The binder covers a surface of helix and loop on a BFD-like [2Fe-2S] binding domain-containing protein from Bacillota. Exposed backbone and basic side chains lie there beside a patch formed by methionine, cysteine and histidine. All structures and binding outcomes described here come from computation, not experiment.

Target sequence: MKIFGQAALKIEPCPLCGKSGRPVGGITVRHLLLEAYREEATSEAYFMCMNEDCDVVYYETDGATSFTKQEIEVPIWFKRDANPRYACYCSHVTVEDVMDAVIHQGARTVSEVNRLTGAMKNANCKLNNPLGVCCHGVIQDVIDQGFARLKTGAE

Starting minibinder, 67 residues: SEEEELRAIEEYFETFSFEEMANFMLSLSDEFINLMLLGEYLKAADAFEFMMEQAEAMMQVIKRRLQ

Computed backbone of the complex, before any changes:
Amino acid sequence: MKIFGQAALKIEPCPLCGKSGRPVGGITVRHLLLEAYREEATSEAYFMCMNEDCDVVYYETDGATSFTKQEIEVPIWFKRDANPRYACYCSHVTVEDVMDAVIHQGARTVSEVNRLTGAMKNANCKLNNPLGVCCHGVIQDVIDQGFARLKTGAE
Amino acid sequence: SEEEELRAIEEYFETFSFEEMANFMLSLSDEFINLMLLGEYLKAADAFEFMMEQAEAMMQVIKRRLQ
């Protein structure tokens, strides 16, 4: 993908729930769809529905094609019923693994979490992560949540 | 110390193949680009800072391995 300059991401509403989505490339969508549905994913550009309570995961503009949780090979970490809940899909490191590293093993940084859990070692996020992006940010978010717990619980 | 943190990062990368190192850096580069495109500039700067720290440690591992 060539980058000409910055552009605000388009907010294309989910065809089922109407809430904002985030862009995701067709290569990611096709990789994560169950084999039976891959031929239906002909677009190069999709959106992910970010609503934790919505069954839709991927959709095209105007809702021409959409895919639900049941059509995807992996649970989507922010959806309410996700199990397991992955922080790093490439290495199969869960949110619980990261939280345990912070709370019980004293990890304070993403690097320390990576070392303790094996996160980010088998990186291929374009194919393995549901948004096609690095898990670094999700790991940091869980670390921040762990610190918040330690301050509230330990004090 | 900063030197102790760098060495800890180097220790992790000692377990990586050169291909795994390349993929690790590619993943971080993509994160930075995506954050910039989303307009999350402070988070993008943080991601870049993390990437620079990892790159420094990785550089040391690469140099030692090729001696």
């Amino acid at each position: 993908m060539k980058i000409f300059g910055q552009a605000a991401l388009k907010i294309e509403p989910c065809p089922l729930c109407g809430k904002s989505g985030r862009p995701v490339g067709g290569i990611t969508v096709r990789h994560l769809l169950l084999e039976a549905y891959r031929e239906e994913a002909t677009s190069e550009a999709y959106f992910m529905c970010m609503n934790e309570d919505c069954d839709v995961v991927y959709y095209e503009t105007d809702g021409a094609t959409s895919f639900t949780k049941q059509e995807i090979e992996v649970p989507i970490w922010f959806k309410r019923d996700a199990n397991p809940r992955y922080a790093c899909y490439c290495s199969h490191v869960t949110v619980e693994d990261v939280m345990d590293a912070v709370i019980h093993q004293g990890a304070r940084t993403v690097s320390e979490v990576n070392r303790l859990t094996g996160a980010m070692k088998n990186a291929n996020c374009k194919l393995n992560n549901p948004l096609g992006v690095c898990c670094h940010g999700v790991i940091q978010d869980v670390i921040d949540q762990g610190f918040a717990r330690l301050k509230t619980g330990a004090e | 110390s900063e030197e102790e943190e760098l060495r800890a990062i180097e220790e992790y990368f000692e377990t990586f193949s050169f291909e795994e190192m390349a993929n690790f850096m590619l993943s971080l580069s993509d994160e930075f680009i995506n954050l910039m495109l989303l307009g999350e500039y402070l988070k993008a700067a943080d991601a870049f800072e993390f990437m620079m720290e990892q790159a420094e440690a990785m550089m040391q591992v690469i140099k030692r391995r090729l001696q």

Residues numbered above 67 are the target's, and lower numbers are the binder's unless stated otherwise. On binder helix 1, Y12 hydrogen-bonds to the backbone of N114, G118 and A119, and E11 pairs with R115. F16, in the following loop, rests on K121. Helix 2 lays F24 and L28 against M120 and E31 against C134 and H136, while helix 3 sets F50 against V110 and H136. Each trial modifies the baseline, the best design so far, and is compared with it.

## Trial 1: positions 12 and 16

Replacing Y with I at position 12 and F with E at position 16 gives a large predicted loss in affinity. I12 only grazes the target and has no hydroxyl to keep the tyrosine's backbone bonds. E16 bonds to the backbone of N122 but leaves K121, as do T15 and E20. Either replacement could be responsible, and neither is kept.

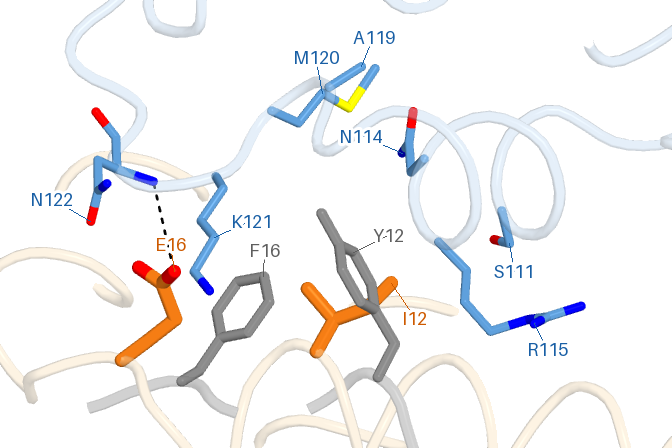
Y to I at position 12 and F to E at position 16, with old side chains gray, new ones orange, and target residues, including N114, R115, K121 and N122, blue. Only one of the repeated predictions is pictured each time, with dashes for its possible hydrogen bonds; a bond that most other predictions lack is treated as absent in the text.

## Trial 2: positions 12 and 50

The computed affinity with Y to L at position 12 and F to N at position 50 trails the baseline by a wide margin. The variant cannot be placed reliably on the target. Losing aromatic packing on helices 1 and 3 at once plausibly leaves too little to hold it.

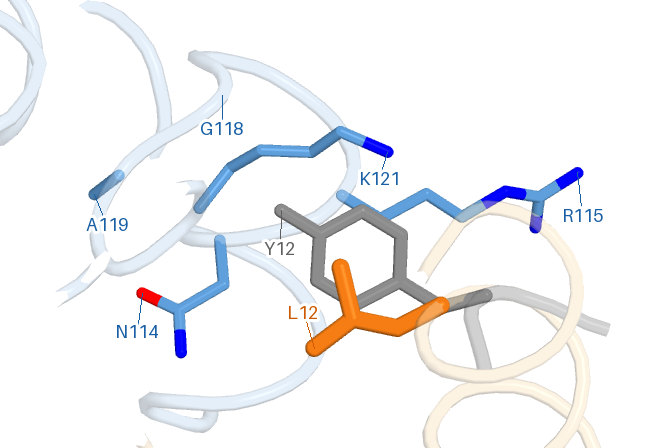
Y to L at position 12, with target N114, R115, G118 and A119.

## Trial 3: positions 16 and 37

F to Y at position 16, with L to I at position 37, pushes predicted binding downward. Y16 still rests on K121, and I37, on helix 2, brushes the target's N-terminal segment, where leucine has no lasting contact. E20 leaves K121 but other contacts form, so the loss has no clear structural explanation.

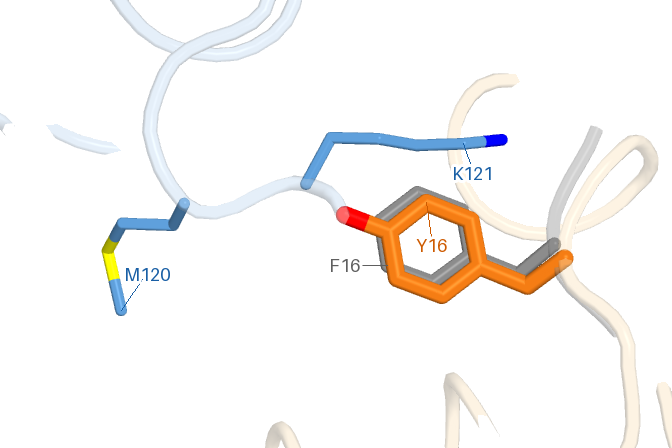
F to Y at position 16, with target M120 and K121.

## Trial 4: positions 12 and 28

With Y to D at position 12 and L to T at position 28, modelled affinity decreases. D12 exchanges ring packing and backbone bonds for salt bridges to R115 and K121. The smaller T28 meets C134 instead of M120 and H136, and the binder shifts. Charge pairing apparently does not repay the lost contacts.

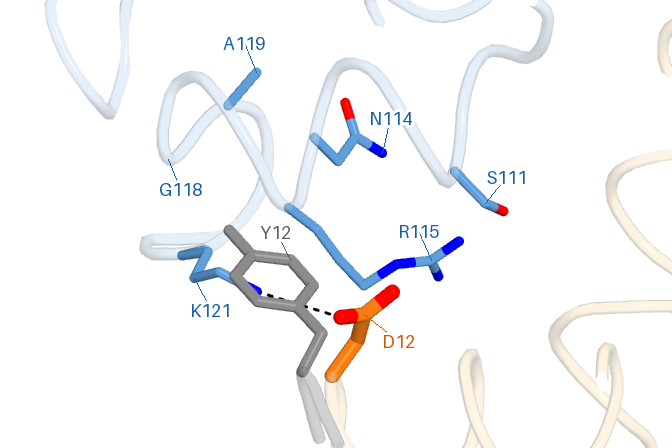
Y to D at position 12, with target N114, R115 and K121.

## Trial 5: positions 28 and 30

This trial evaluates L to F at position 28 and D to E at position 30, and the result is a much looser predicted binder. The longer E30 forms a salt bridge to K126, which aspartate scarcely reaches. F28 keeps H136 but loses M120. A rigid ring may fit this patch less well than leucine, although its effect is not isolated.

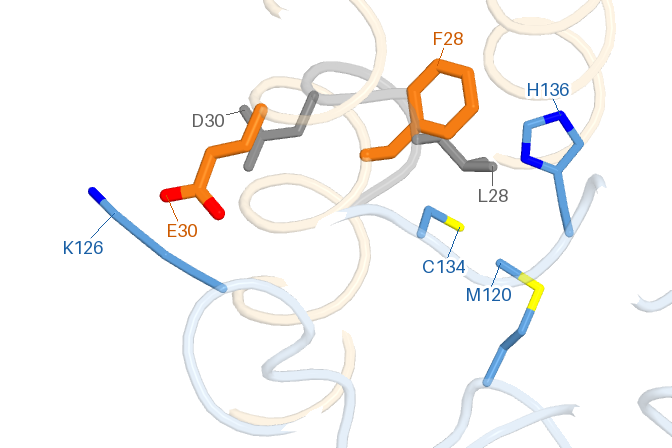
L to F at position 28 and D to E at position 30, with target M120, K126 and H136.

## Trial 6: positions 37 and 50

The variant with L to I at position 37 and F to L at position 50 is expected to bind far more weakly. No dependable pose emerges. Since L37 has no stable contact in the baseline, the likelier cause is loss of the F50 ring from V110 and H136.

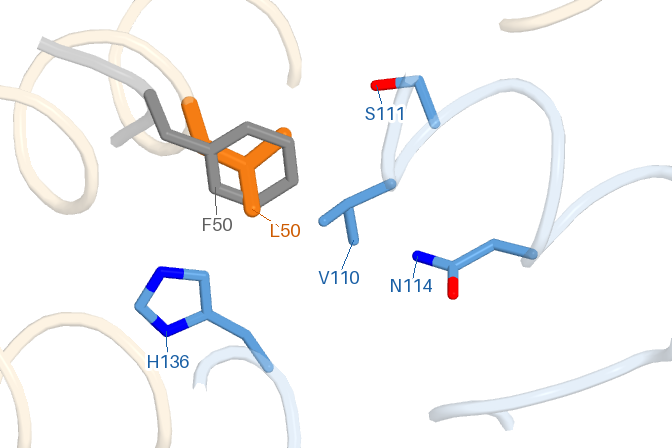
F to L at position 50, with target V110, S111, N114 and H136.

## Trial 7: positions 11 and 16

For E to Q at position 11 and F to Y at position 16, the prediction is a loss in affinity. Neutral Q11 gives up the salt bridge to R115. Y16 adds a bond to the M120 backbone, but Y12 loses its bonds to N114 and G118. Both trials with Y16 fare worse, suggesting that the extra hydroxyl is unhelpful.

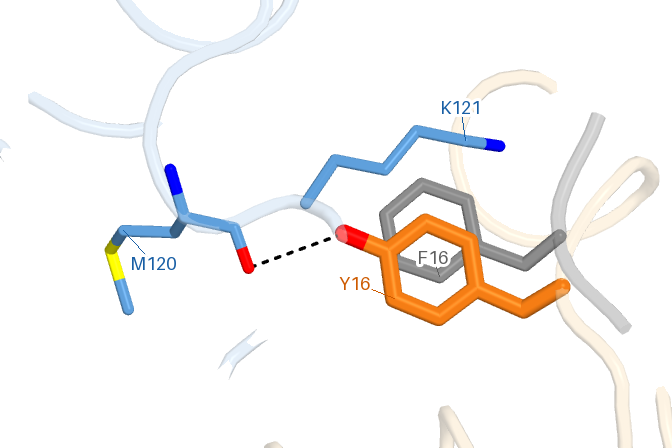
F to Y at position 16, beside target M120 and K121.

## Trial 8: positions 12 and 27

The predicted affinity with Y to W at position 12 and S to T at position 27 roughly equals that of the baseline, which is retained. W12 lacks the tyrosine's backbone bonds but lies against N114, R115 and K121. T27 touches C125 as well as C134. The broad indole and added methyl may offset the missing bonds.

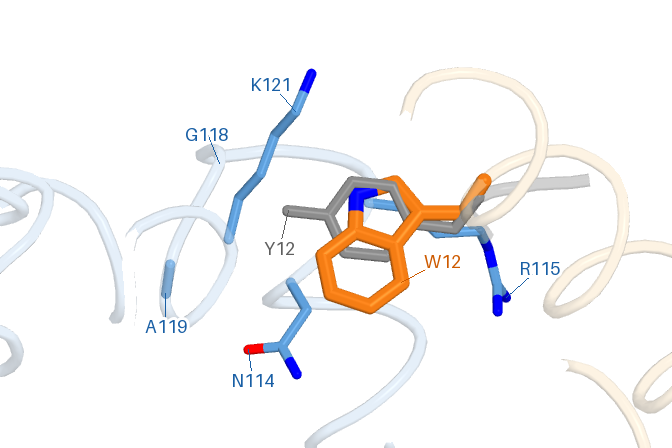
Y to W at position 12, with target N114, R115 and K121.

## Trial 9: positions 12 and 50

Y to A at position 12, with F to W at position 50, drives computed binding sharply downward. The binder's placement becomes uncertain. Alanine removes the ring that lies along N114 and R115, and tryptophan may be too bulky beside V110 and H136.

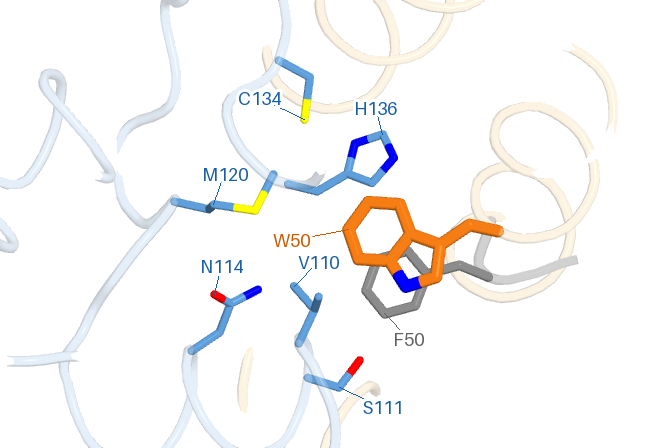
F to W at position 50, with target V110, M120 and H136.

## Trial 10: positions 16 and 20

With F to K at position 16 and E to Q at position 20, predicted affinity falls steeply. Both original residues lie against K121, and the variant has no well-defined pose. Putting a positive charge beside that lysine while removing a negative one probably causes repulsion, on top of losing the ring.

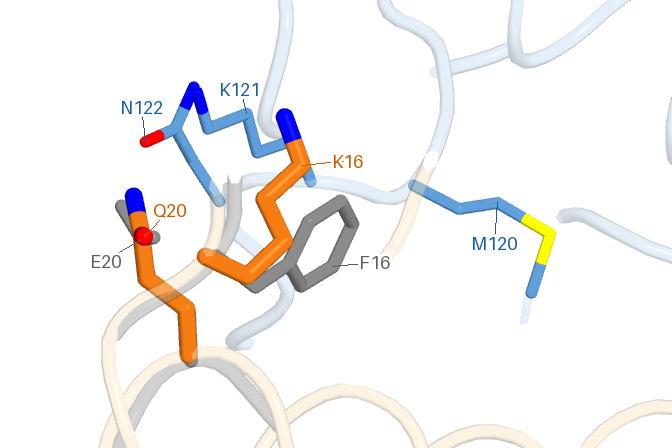
F to K at position 16 and E to Q at position 20, laid onto the earlier design's pose, with target M120, K121 and N122.

## Trial 11: positions 20 and 31

Under evaluation are E to Q at position 20 and E to Y at position 31, and the result is a tighter predicted binder. Q20 stays on K121 and adds a hydrogen bond to N122. Y31 gives up the glutamate's bond to H136 but covers C134, H136 and G137. These gains appear to outweigh the loss of Y12's bonds to N114 and G118, and they point to K16 as the main liability in trial 10. Both replacements enter the baseline.

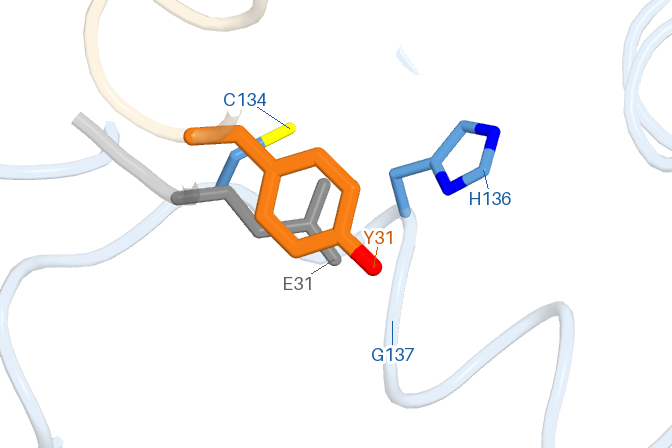
E to Y at position 31, with target C134, H136 and G137.

## Trial 12: positions 8 and 47

The variant with A to G at position 8 and A to V at position 47 is modelled as a stronger binder and becomes the baseline. G8, on helix 1, loses most of alanine's contact with R115, while V47, on helix 3, just reaches H136. I9 packing and a Q54 hydrogen bond return at S111, and E5 loses a salt bridge to R115. The benefit may come indirectly, from how the helices settle.

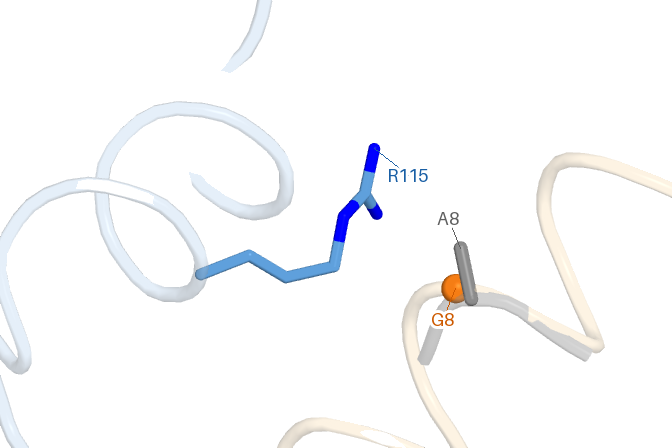
A to G at position 8, with target R115.

## Trial 13: positions 12 and 41

For Y to F at position 12 and Y to R at position 41, a large loss in affinity is predicted. The binder adopts a different pose, in which F12 has no lasting target contact. Position 41, on helix 3, has none before or after. The Y12 hydroxyl, which bonds to the A119 backbone, may help fix the pose, though R41 could also disturb the binder itself.

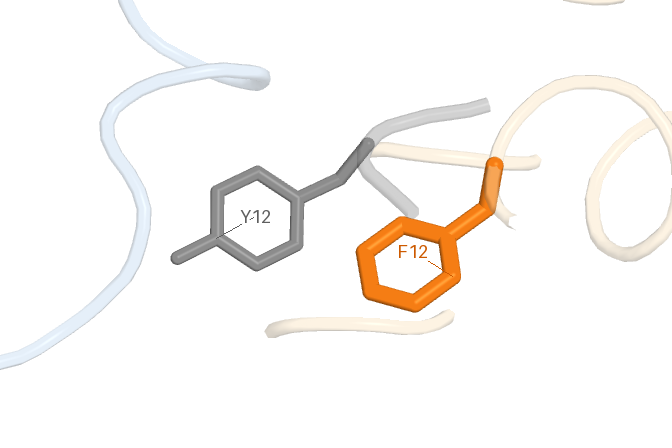
Y to F at position 12, with the old binder laid onto the new pose and no target residue near enough to draw.

## Trial 14: positions 20 and 37

The expected affinity with Q to I at position 20 and L to I at position 37 trails the baseline. I20 touches N122 but cannot reproduce the amide's hydrogen bond, and it leaves K121, whose bond to the T15 backbone also disappears. Position 37 stays off the target, so position 20 is the likelier cause.

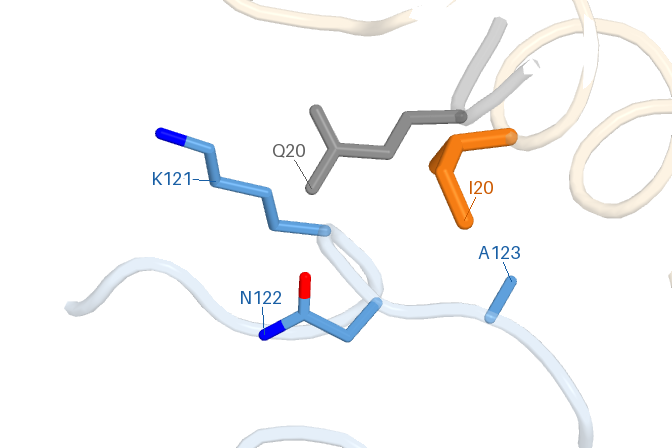
Q to I at position 20, with target K121, N122 and A123.

## Trial 15: positions 8 and 54

G to W at position 8, with Q to L at position 54, sends predicted binding far lower. No reliable complex forms in the model. Tryptophan may crowd R115, and leucine cannot supply the glutamine's hydrogen bond to S111.

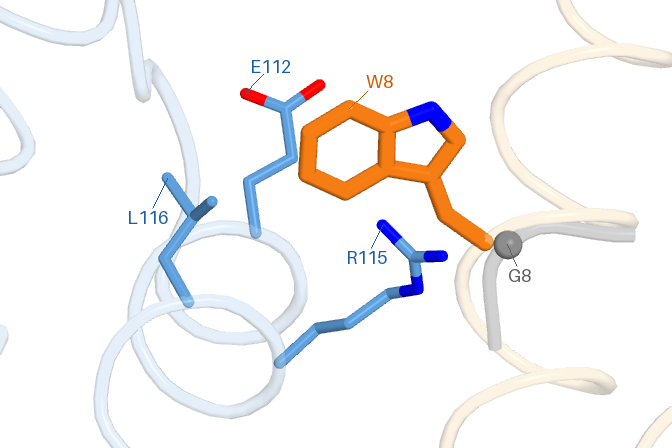
G to W at position 8, with target E112, R115 and L116.

## Trial 16: positions 27 and 34

With S to N at position 27 and N to Y at position 34, computed affinity increases. N27 fits against A123, C125 and C134, which serine only skims. Position 34, previously without a stable contact, now lies on target P23 and V133 and hydrogen-bonds to that proline's backbone. Binder L38 also meets target P23, and Y31 reaches V133. This wider footprint for helix 2 plausibly explains the gain, and both replacements are carried forward.

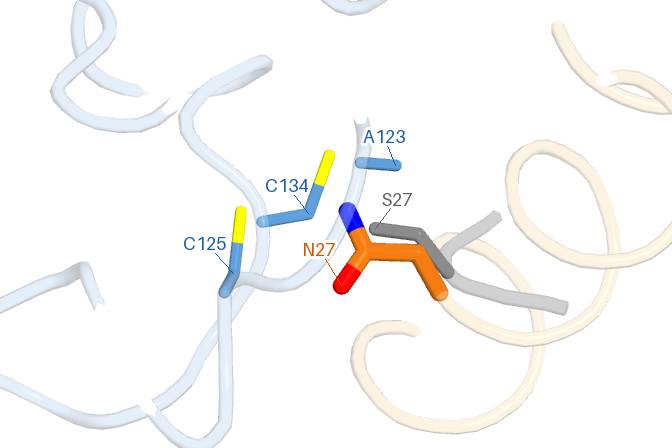
S to N at position 27, with target A123, C125 and C134.

## Trial 17: positions 12 and 28

This trial tests Y to R at position 12 and L to R at position 28, giving a much looser predicted binder. Its pose is unresolved. R12 would bring positive charge near R115 and K121, and R28 would press a charge against M120 and C134, both probably unfavorable.

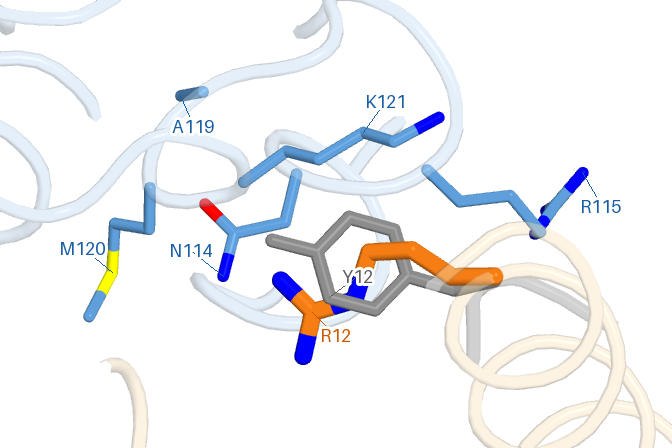
Y to R at position 12, laid onto the earlier design's pose, with target N114, R115 and K121.

## Trial 18: positions 34 and 37

The variant with Y to R at position 34 and L to Q at position 37 is predicted to be a weaker binder and is not kept. R34 retains V133 but loses both packing and hydrogen bonding at target P23. Q37, like leucine, touches target F4, and it adds a main-chain bond to target G5. That seems insufficient, as binder L38 also leaves target P23 and binder E40 loses its salt bridge to target R22.

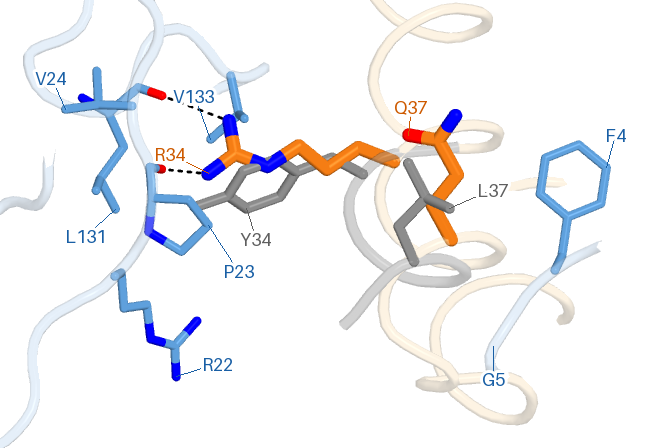
Y to R at position 34 and L to Q at position 37, with target F4, G5, R22, P23 and V133.

## The resulting design

The best design is that of trial 16, predicted to bind far better than the start. It carries A to G at position 8, E to Q at 20, S to N at 27, E to Y at 31, N to Y at 34 and A to V at 47.

Final sequence: SEEEELRGIEEYFETFSFEQMANFMLNLSDYFIYLMLLGEYLKAADVFEFMMEQAEAMMQVIKRRLQ

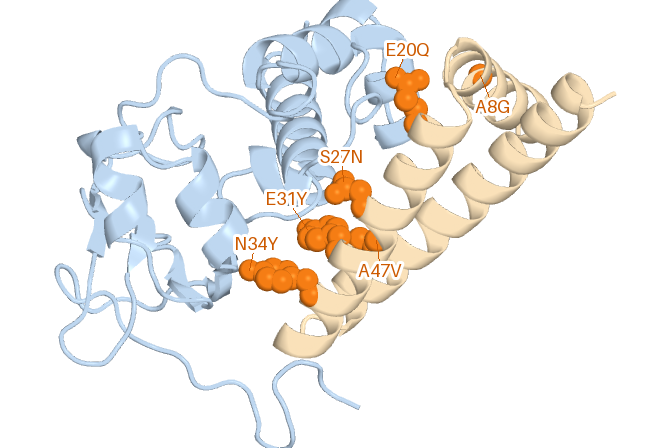
The final complex, with the target pale blue, the binder pale orange and side chains that differ from the start as orange spheres.

## What the predictions favor

Because replacements come in pairs, preferences at single positions are inferences. Along the target stretch from N114 to N122, the predictions favor tyrosine at binder position 12, where it both packs and bonds to exposed backbone. Tryptophan is the only alternative tried there that appears tolerated. They also favor phenylalanine at 16 against K121 and glutamine at 20 for its bond to N122.

The patch around M120, C134 and H136 suits nonpolar F24, L28 and F50, bordered by asparagine at 27 and tyrosine at 31. Tyrosine at 34 extends the interface to target P23, and glutamine at 54 bonds to S111. Glycine at 8 and valine at 47 are favored together despite little direct contact.

The predictions disfavor positive charge at 12, 16, 28 or 34, loss of the ring at 12 or 50, extra bulk at 8, 28 or 50, and nonpolar side chains in place of the amides at 20 and 54.